# Side-chain replacements in a minibinder against a Corallococcus sicarius DUSAM domain protein

The starting design is a 73-residue minibinder whose two helices, joined by a loop, lie against a largely helical surface of a DUSAM domain-containing protein from Corallococcus sicarius.

Target: MAEDVDWEEVRRLAARVEAGEALTLTSDVRELLLRAARQVAIPDADALVAVNDVATATTLLREARARIREGSIRLSRTRLRADDLARNGDVAGARKLLEDLLAVEEIPLYRELAEIELEGLD

Starting binder: EEKEDSEFFKEFLKFLKKIFRKILKKILKPFEKKKLKSLPDGGDDPISDLIEKLQKLFLKIMRFIQRIVSKFQ

Structure prediction before any mutation:
Amino acid sequence: MAEDVDWEEVRRLAARVEAGEALTLTSDVRELLLRAARQVAIPDADALVAVNDVATATTLLREARARIREGSIRLSRTRLRADDLARNGDVAGARKLLEDLLAVEEIPLYRELAEIELEGLD
Amino acid sequence: EEKEDSEFFKEFLKFLKKIFRKILKKILKPFEKKKLKSLPDGGDDPISDLIEKLQKLFLKIMRFIQRIVSKFQ
Repeated sequence: MAEDVDWEEVRRLAARVEAGEALTLTSDVRELLLRAARQVAIPDADALVAVNDVATATTLLREARARIREGSIRLSRTRLRADDLARNGDVAGARKLLEDLLAVEEIPLYRELAEIELEGLD
Repeated sequence: EEKEDSEFFKEFLKFLKKIFRKILKKILKPFEKKKLKSLPDGGDDPISDLIEKLQKLFLKIMRFIQRIVSKFQ
């Protein structure tokens, strides 16, 4: 999916901004930010406003990157803890950890991966 | 006949999905452990990017398999 390319570019742009480079708000960058925002469950209304100004677009970029990073961490922690529980015979505990993640996770990619992990416990 | 072959093929594809799930888990586990151990310093690191790429590739494969299953009902 195009998400692979989008998130790689978001990572690179965010790294350049954290290194002190000012964001250049081209039409390509605005479109990238709008797609990335949708992909990480940032409301379209907020993203559409944010991409009109360099300062708010930079904040949007940082937020999208943070949501990707934090979501990846949540999923990895949950997967490792659930795997430990299941290997020790506590399949119900493993299932609960994944269900608890799904109760709060809004990012579609991370939800789909958690659902597949949960199916694998059967 | 073809109905029996379709059911066998569906079961074979379910088995393949199980195998791919196990393989992905085995490959990802050491990278996920390393990522979590390096926090917060490793938040923008290549290991996190690799994990995301592998997970997205895995999803593409699973969706492709499901699409094939749908053709055979």

Binder helix 1 runs along target S76, R79, L80 and D83, and the loop reaches target R65, R69 and I73. Helix 2 spans the target's charged N-terminal region and a greasy patch formed by L109, L113 and I116.

All structures and outcomes here come from computational prediction, not measurement. Each candidate is built on the best design so far, the incumbent, and compared with it. Replacements always refer to the binder.

## 1. E32S and D44R

For the E32S/D44R variant, we'd expect binding to be much weaker than the incumbent's. In helix 1, E32 hydrogen-bonds to target S76, rests against L80 and forms a salt bridge with R79, while the short serine holds no lasting contact. In the loop, D44 pairs with target R65, but arginine has the wrong charge for that and lies against target A15. The binder moves, plausibly because both acidic anchors are gone.

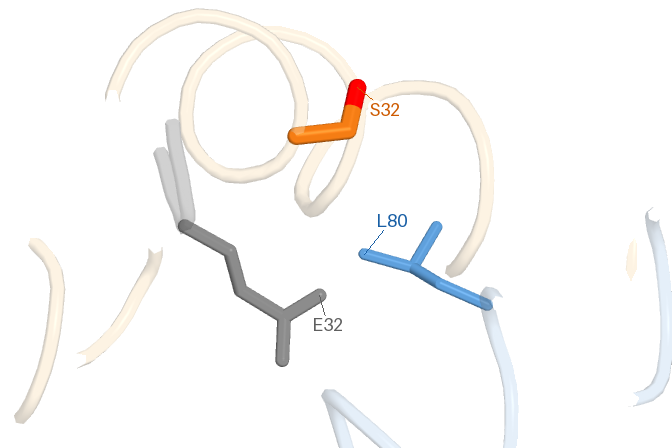
E32S near target L80, with the old binder overlaid on the new pose; close-ups show old side chains in gray, new ones in orange and target residues in blue. These views use one predicted model apiece and draw its polar contacts as dashes; the text goes by what most predictions agree on, which may be fewer bonds.

## 2. E32D and E52Y

As for E32D with E52Y, the binder is predicted to end up binding far worse. Aspartate keeps the charge at 32 but loses the target contacts, suggesting that reach matters too. In helix 2, E52 lies against target W7, and tyrosine hydrogen-bonds to that residue's backbone instead. The binder repositions, and either replacement could be responsible.

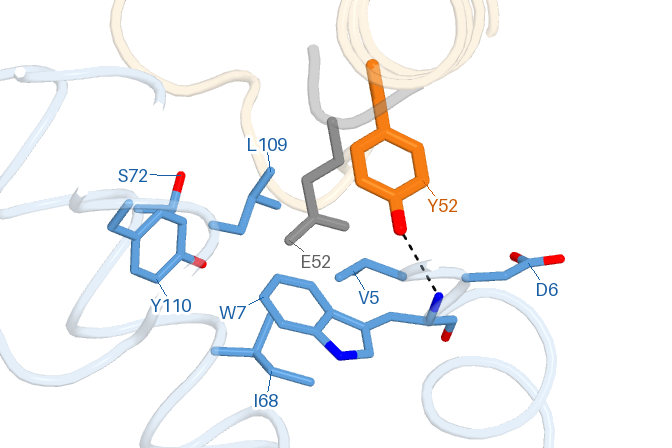
E52Y among target residues including W7, I68, S72 and Y110.

## 3. S48D and L59H

The S48D/L59H variant shows improved predicted binding. In helix 2, L59 sits against target L109, E112 and L113. Histidine keeps those contacts and adds a hydrogen bond to E112, a sensible fit where a greasy patch meets an acid. S48 has no stable partner, whereas aspartate grazes target R65 and R69, whose positive charge should suit it.

Binder K35 loses its hydrogen bonds to target S72 and S76, so not everything is a gain. The credit can't be divided, and both replacements carry forward in the new incumbent.

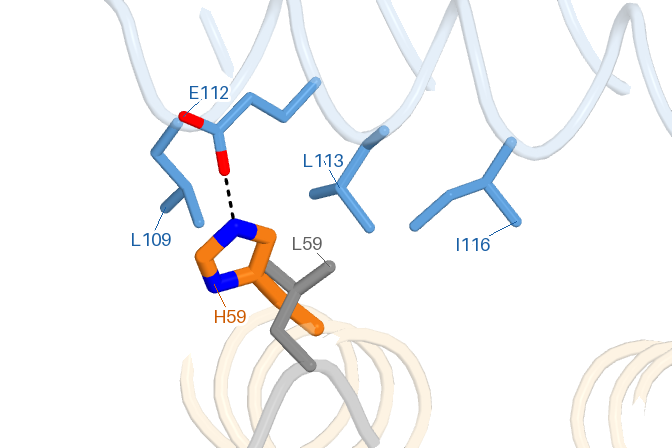
L59H beside target L109, E112, L113 and I116.

## 4. E32L and M62I

Against the target, E32L with M62I makes for a worse binder in the model. Leucine still touches target S76 and L80, but cannot supply glutamate's hydrogen bond to S76 or salt bridge to R79. In helix 2, isoleucine touches target I116 just as M62 does. The missing polar bonds are a likely cause, though the binder's loop also loses contact with target I73 and R65.

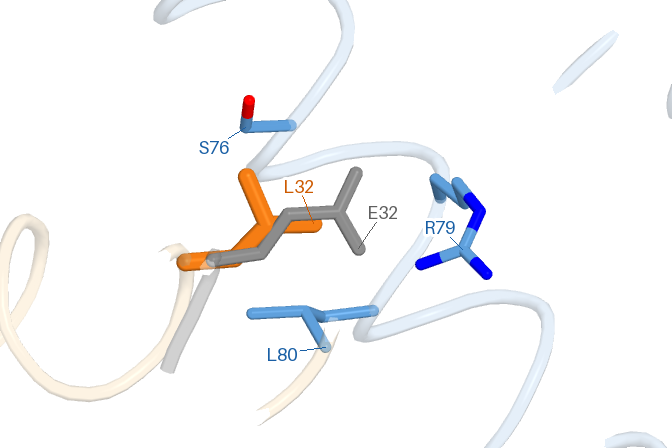
E32L beside target S76, R79 and L80.

## 5. E32K and K33T

With E32K and K33T, we'd expect much weaker binding than the incumbent's. Lysine reverses the charge of the residue that pairs with target R79 and finds no steady partner. Next door, threonine gives up K33's faint contact with target L80. The binder settles differently, and since K33 has so little to lose, the charge reversal is the likelier culprit.

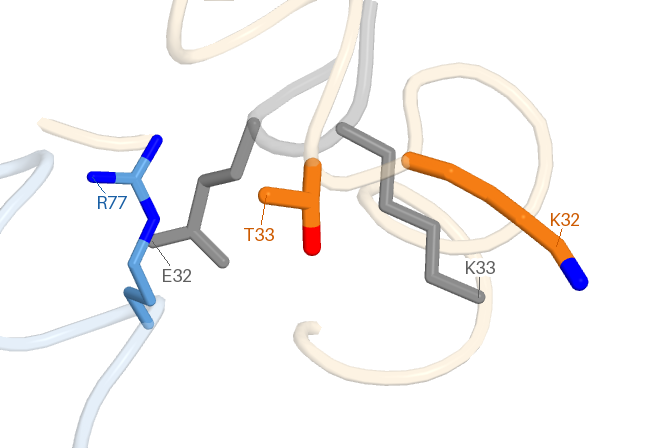
E32K and K33T near target R77, with the old binder overlaid on the new pose.

## 6. E52F and K53R

As for E52F with K53R, predicted binding ends up far worse. In the incumbent, E52 forms a salt bridge with target R65, and K53 with target E8. The model cannot place this candidate reliably, so there are no new contacts to interpret. Arginine preserves a charge while phenylalanine removes one, which casts more suspicion on E52F, especially as the other aromatic tried there also belongs to a poor candidate.

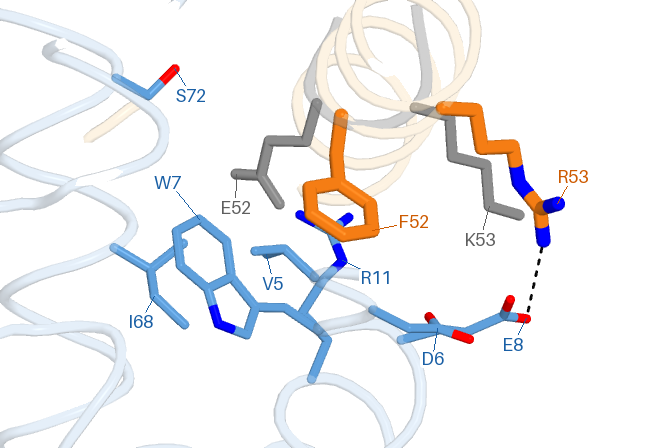
E52F and K53R near target residues including W7, E8, R11 and I68.

## 7. R21P and K33Q

The R21P/K33Q variant shows reduced binding in the prediction. R21 lies against target G120, while proline touches I116 instead. Glutamine at 33 rests on target L80, which the lysine only brushes. Proline lacks the backbone NH that a helix uses for hydrogen bonding, so it may distort helix 1. That would fit nearby binder K25 losing its packing against target R79 and E117.

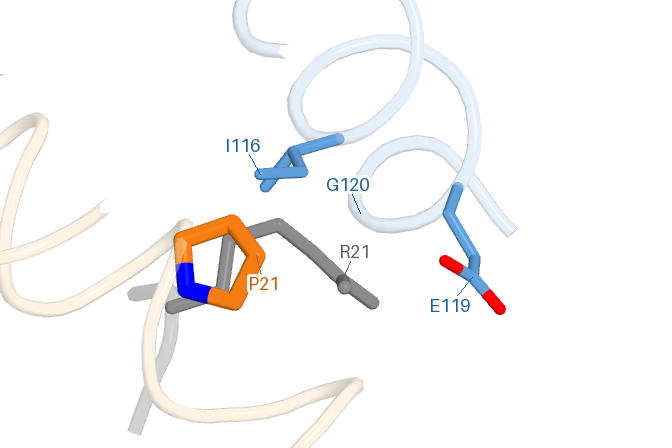
R21P beside target I116, E119 and G120.

## 8. D44Y and D49W

Against the target, D44Y with D49W makes for a much worse predicted binder. Loop residue D44 pairs with target R65, and D49 in helix 2 pairs with target R11, despite sitting near the like-charged E8. No trustworthy bound arrangement emerges for the candidate. Trading two small acids for bulky aromatics presumably costs both salt bridges and may crowd the site.

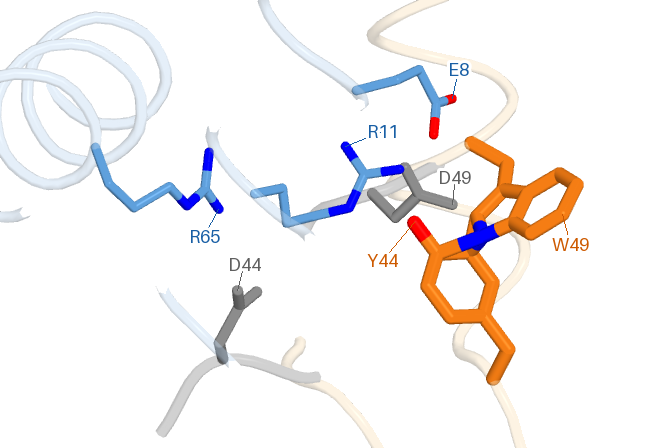
D44Y and D49W near target E8, R11 and R65, with the variant overlaid on the earlier design's pose.

## 9. K25H and K29R

For the K25H/K29R variant, we'd expect binding on par with the incumbent's. In helix 1, K25 forms salt bridges with target D83 and E117 but sits close to the positive R79. Histidine, usually neutral, hydrogen-bonds to R79 and E117 instead. Arginine at 29 keeps the lysine's contact with target L80 and gains salt bridges to D83 and D84, though it remains near the positive R87.

Meanwhile, binder D44 and E52 lose their salt bridges to target R65. Gains and losses may cancel, and the incumbent stays.

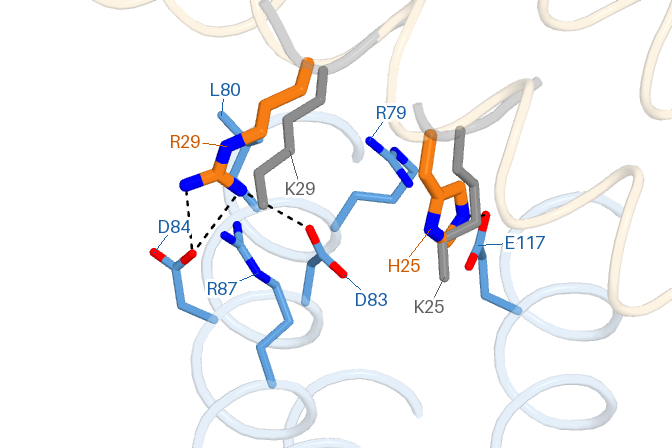
K25H and K29R among target R79, L80, D83, D84, R87 and E117.

## 10. K35L and D44T

As for K35L with D44T, the binder ends up binding worse, according to the model. K35 in helix 1 only skims target I73, and leucine makes no lasting contact. Threonine in the loop loses D44's salt bridge to target R65 and gains nothing in return. That lost charge pair is the more obvious cost, although it isn't tested alone.

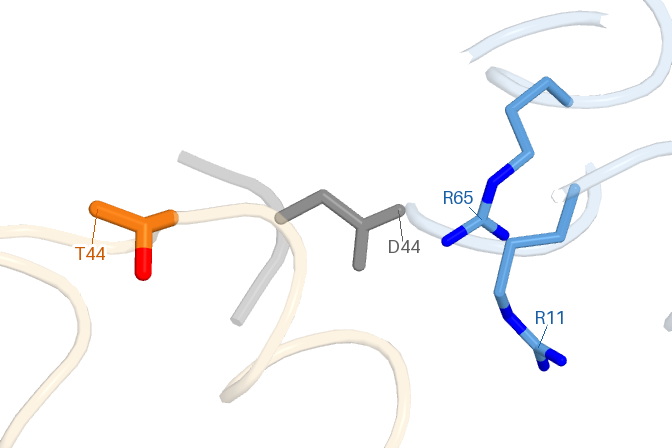
D44T near target R11 and R65.

## 11. K25E and L36R

The K25E/L36R variant shows sharply reduced predicted binding. Glutamate at 25 gives up the salt bridges to target D83 and E117, and lands near the acidic D83 and D84 while pairing with R87. Farther along helix 1, L36 leans on target R77, where an arginine would bring like charges together, and the new side chain has no steady contact. The binder slides, and its E32 loses hold of target S76. Either charge mismatch could drive this.

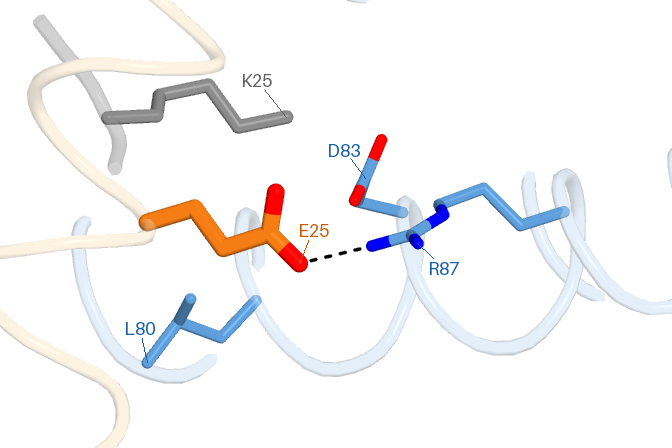
K25E near target L80, D83 and R87, with the old binder overlaid on the new pose.

## 12. L39P and Q55H

Against the target, L39P with Q55H makes for a far worse binder in the prediction. Loop residue L39 covers target I73. In the incumbent, Q55 in helix 2 hydrogen-bonds to target S72 and S76 and nestles against L75. The candidate's placement is too uncertain to read. Proline may constrain the loop, and histidine's ring may fail to reproduce the bonds of glutamine's flexible amide.

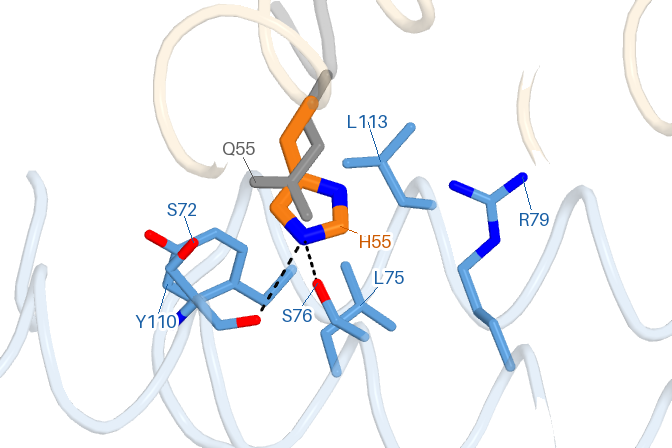
Q55H among target residues including S72, L75, S76 and L113.

## 13. K18E and M62F

For K18E with M62F, we'd expect binding to fall well below the incumbent's. K18 in helix 1 has only a glancing contact with target D122, while glutamate pairs with target R87 in a shifted arrangement. Phenylalanine at 62 touches target I116, as methionine does. Binder K17 also switches its salt bridge from target E119 to E117. These contacts don't explain so large a drop.

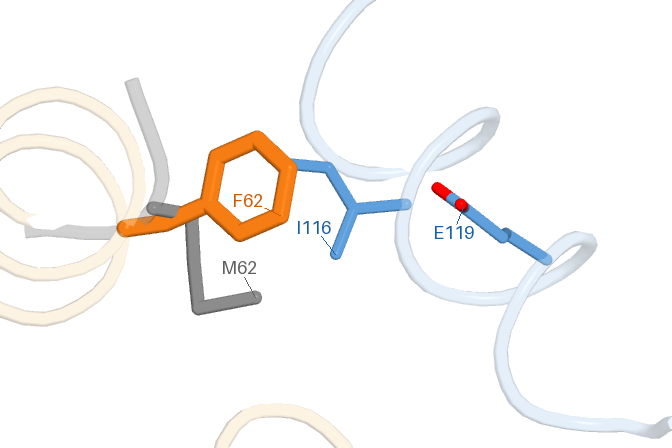
M62F beside target I116 and E119.

## 14. K33H and Q55R

As for K33H with Q55R, the modelled binder ends up binding much worse. Histidine at 33 lies against target L80, firming up the lysine's marginal contact. Arginine at 55 abandons glutamine's site at target S72, L75 and S76, reaching L109, E112 and the E3 backbone as the binder moves. Its new salt bridge to E112 apparently doesn't compensate. Together with Q55H, this suggests that the serine site prefers a neutral amide.

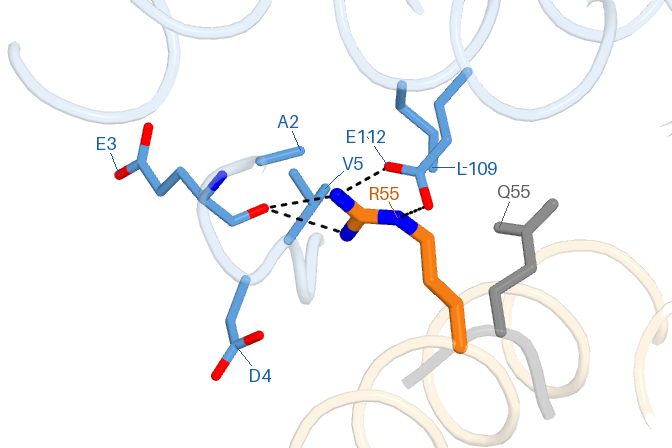
Q55R near target residues including E3, L109 and E112, with the old binder overlaid on the new pose.

## 15. F58R and M62R

The F58R/M62R variant shows greatly reduced computed binding. In helix 2, F58 covers target L113 and I116, and M62 also covers I116. In the displaced binder, R58 touches target L109 and pairs with E112, while R62 pairs with target D4. The likely lesson is that exposed salt bridges are poor payment for lost hydrophobic packing.

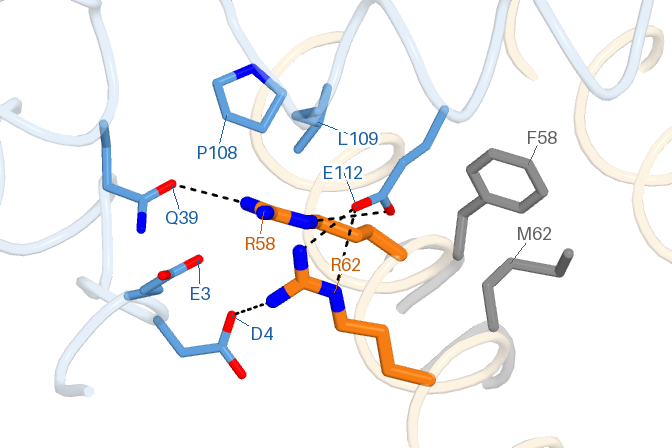
F58R and M62R near target residues including D4, L109 and E112, with the old binder overlaid on the new pose.

## 16. K25H and R63K

Against the target, K25H with R63K makes for a better predicted binder. Histidine again exchanges lysine's salt bridges for hydrogen bonds to target R79 and E117, presumably easing repulsion from R79. In helix 2, R63 hardly reaches target E112, whereas lysine forms a salt bridge with it. Binder E52 also gains contact with target S72.

Since K25H brings no net gain alongside K29R, its partner seems to matter, but neither replacement here is tested alone. Both carry forward.

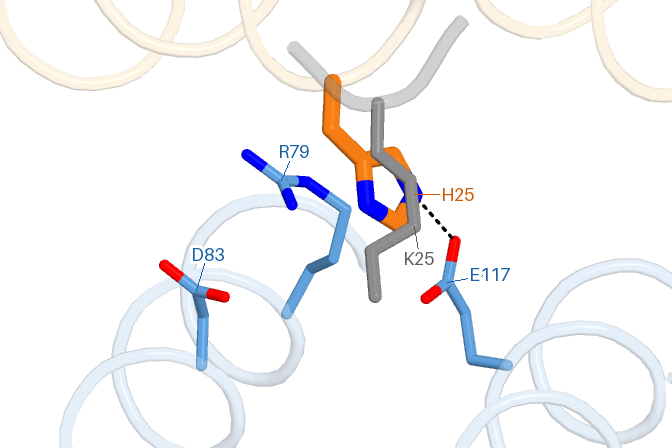
K25H beside target R79, D83 and E117.

## What this target wants from a binder

The best design is candidate 16, which carries K25H, S48D, L59H and R63K. It is predicted to bind far better than the start, with a confidently modelled interface.

Final binder: EEKEDSEFFKEFLKFLKKIFRKILHKILKPFEKKKLKSLPDGGDDPIDDLIEKLQKLFHKIMKFIQRIVSKFQ

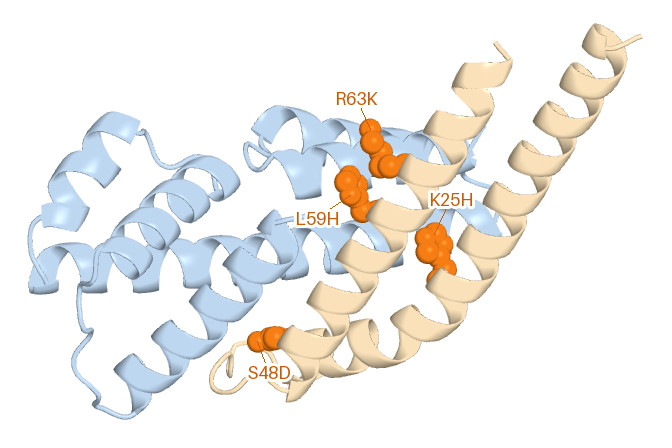
The final complex, with the target in pale blue, the binder in pale orange and side chains that differ from the start as orange spheres.

Because replacements come in pairs, preferences at single positions are inferences. In helix 1, the predictions favor glutamate at 32, long enough to engage target S76 and R79; every candidate that replaces it fares worse. Histidine suits 25, between target R79 and E117, and leucines at 36 and 39 cover target R77 and I73.

Facing target R11, R65 and R69, the predictions favor acids at binder 48, 49 and 52. They also favor keeping D44, although its salt bridge is absent from the final model. Binder lysines at 53, 56 and 60 complement target E3, D4 and E8.

Along the rest of helix 2, they favor glutamine at 55 for target S72 and S76, and hydrophobic F58 and M62 over target L113 and I116. Histidine at 59 and lysine at 63 meet target E112 at that patch's edge.

The predictions argue against aromatics in place of the binder's acids, charge reversals at 25, 32 or 44, arginine at 36, 55, 58 or 62, and proline at 21 or 39. A new salt bridge is no sign of progress if the binder must leave its existing contacts to make it.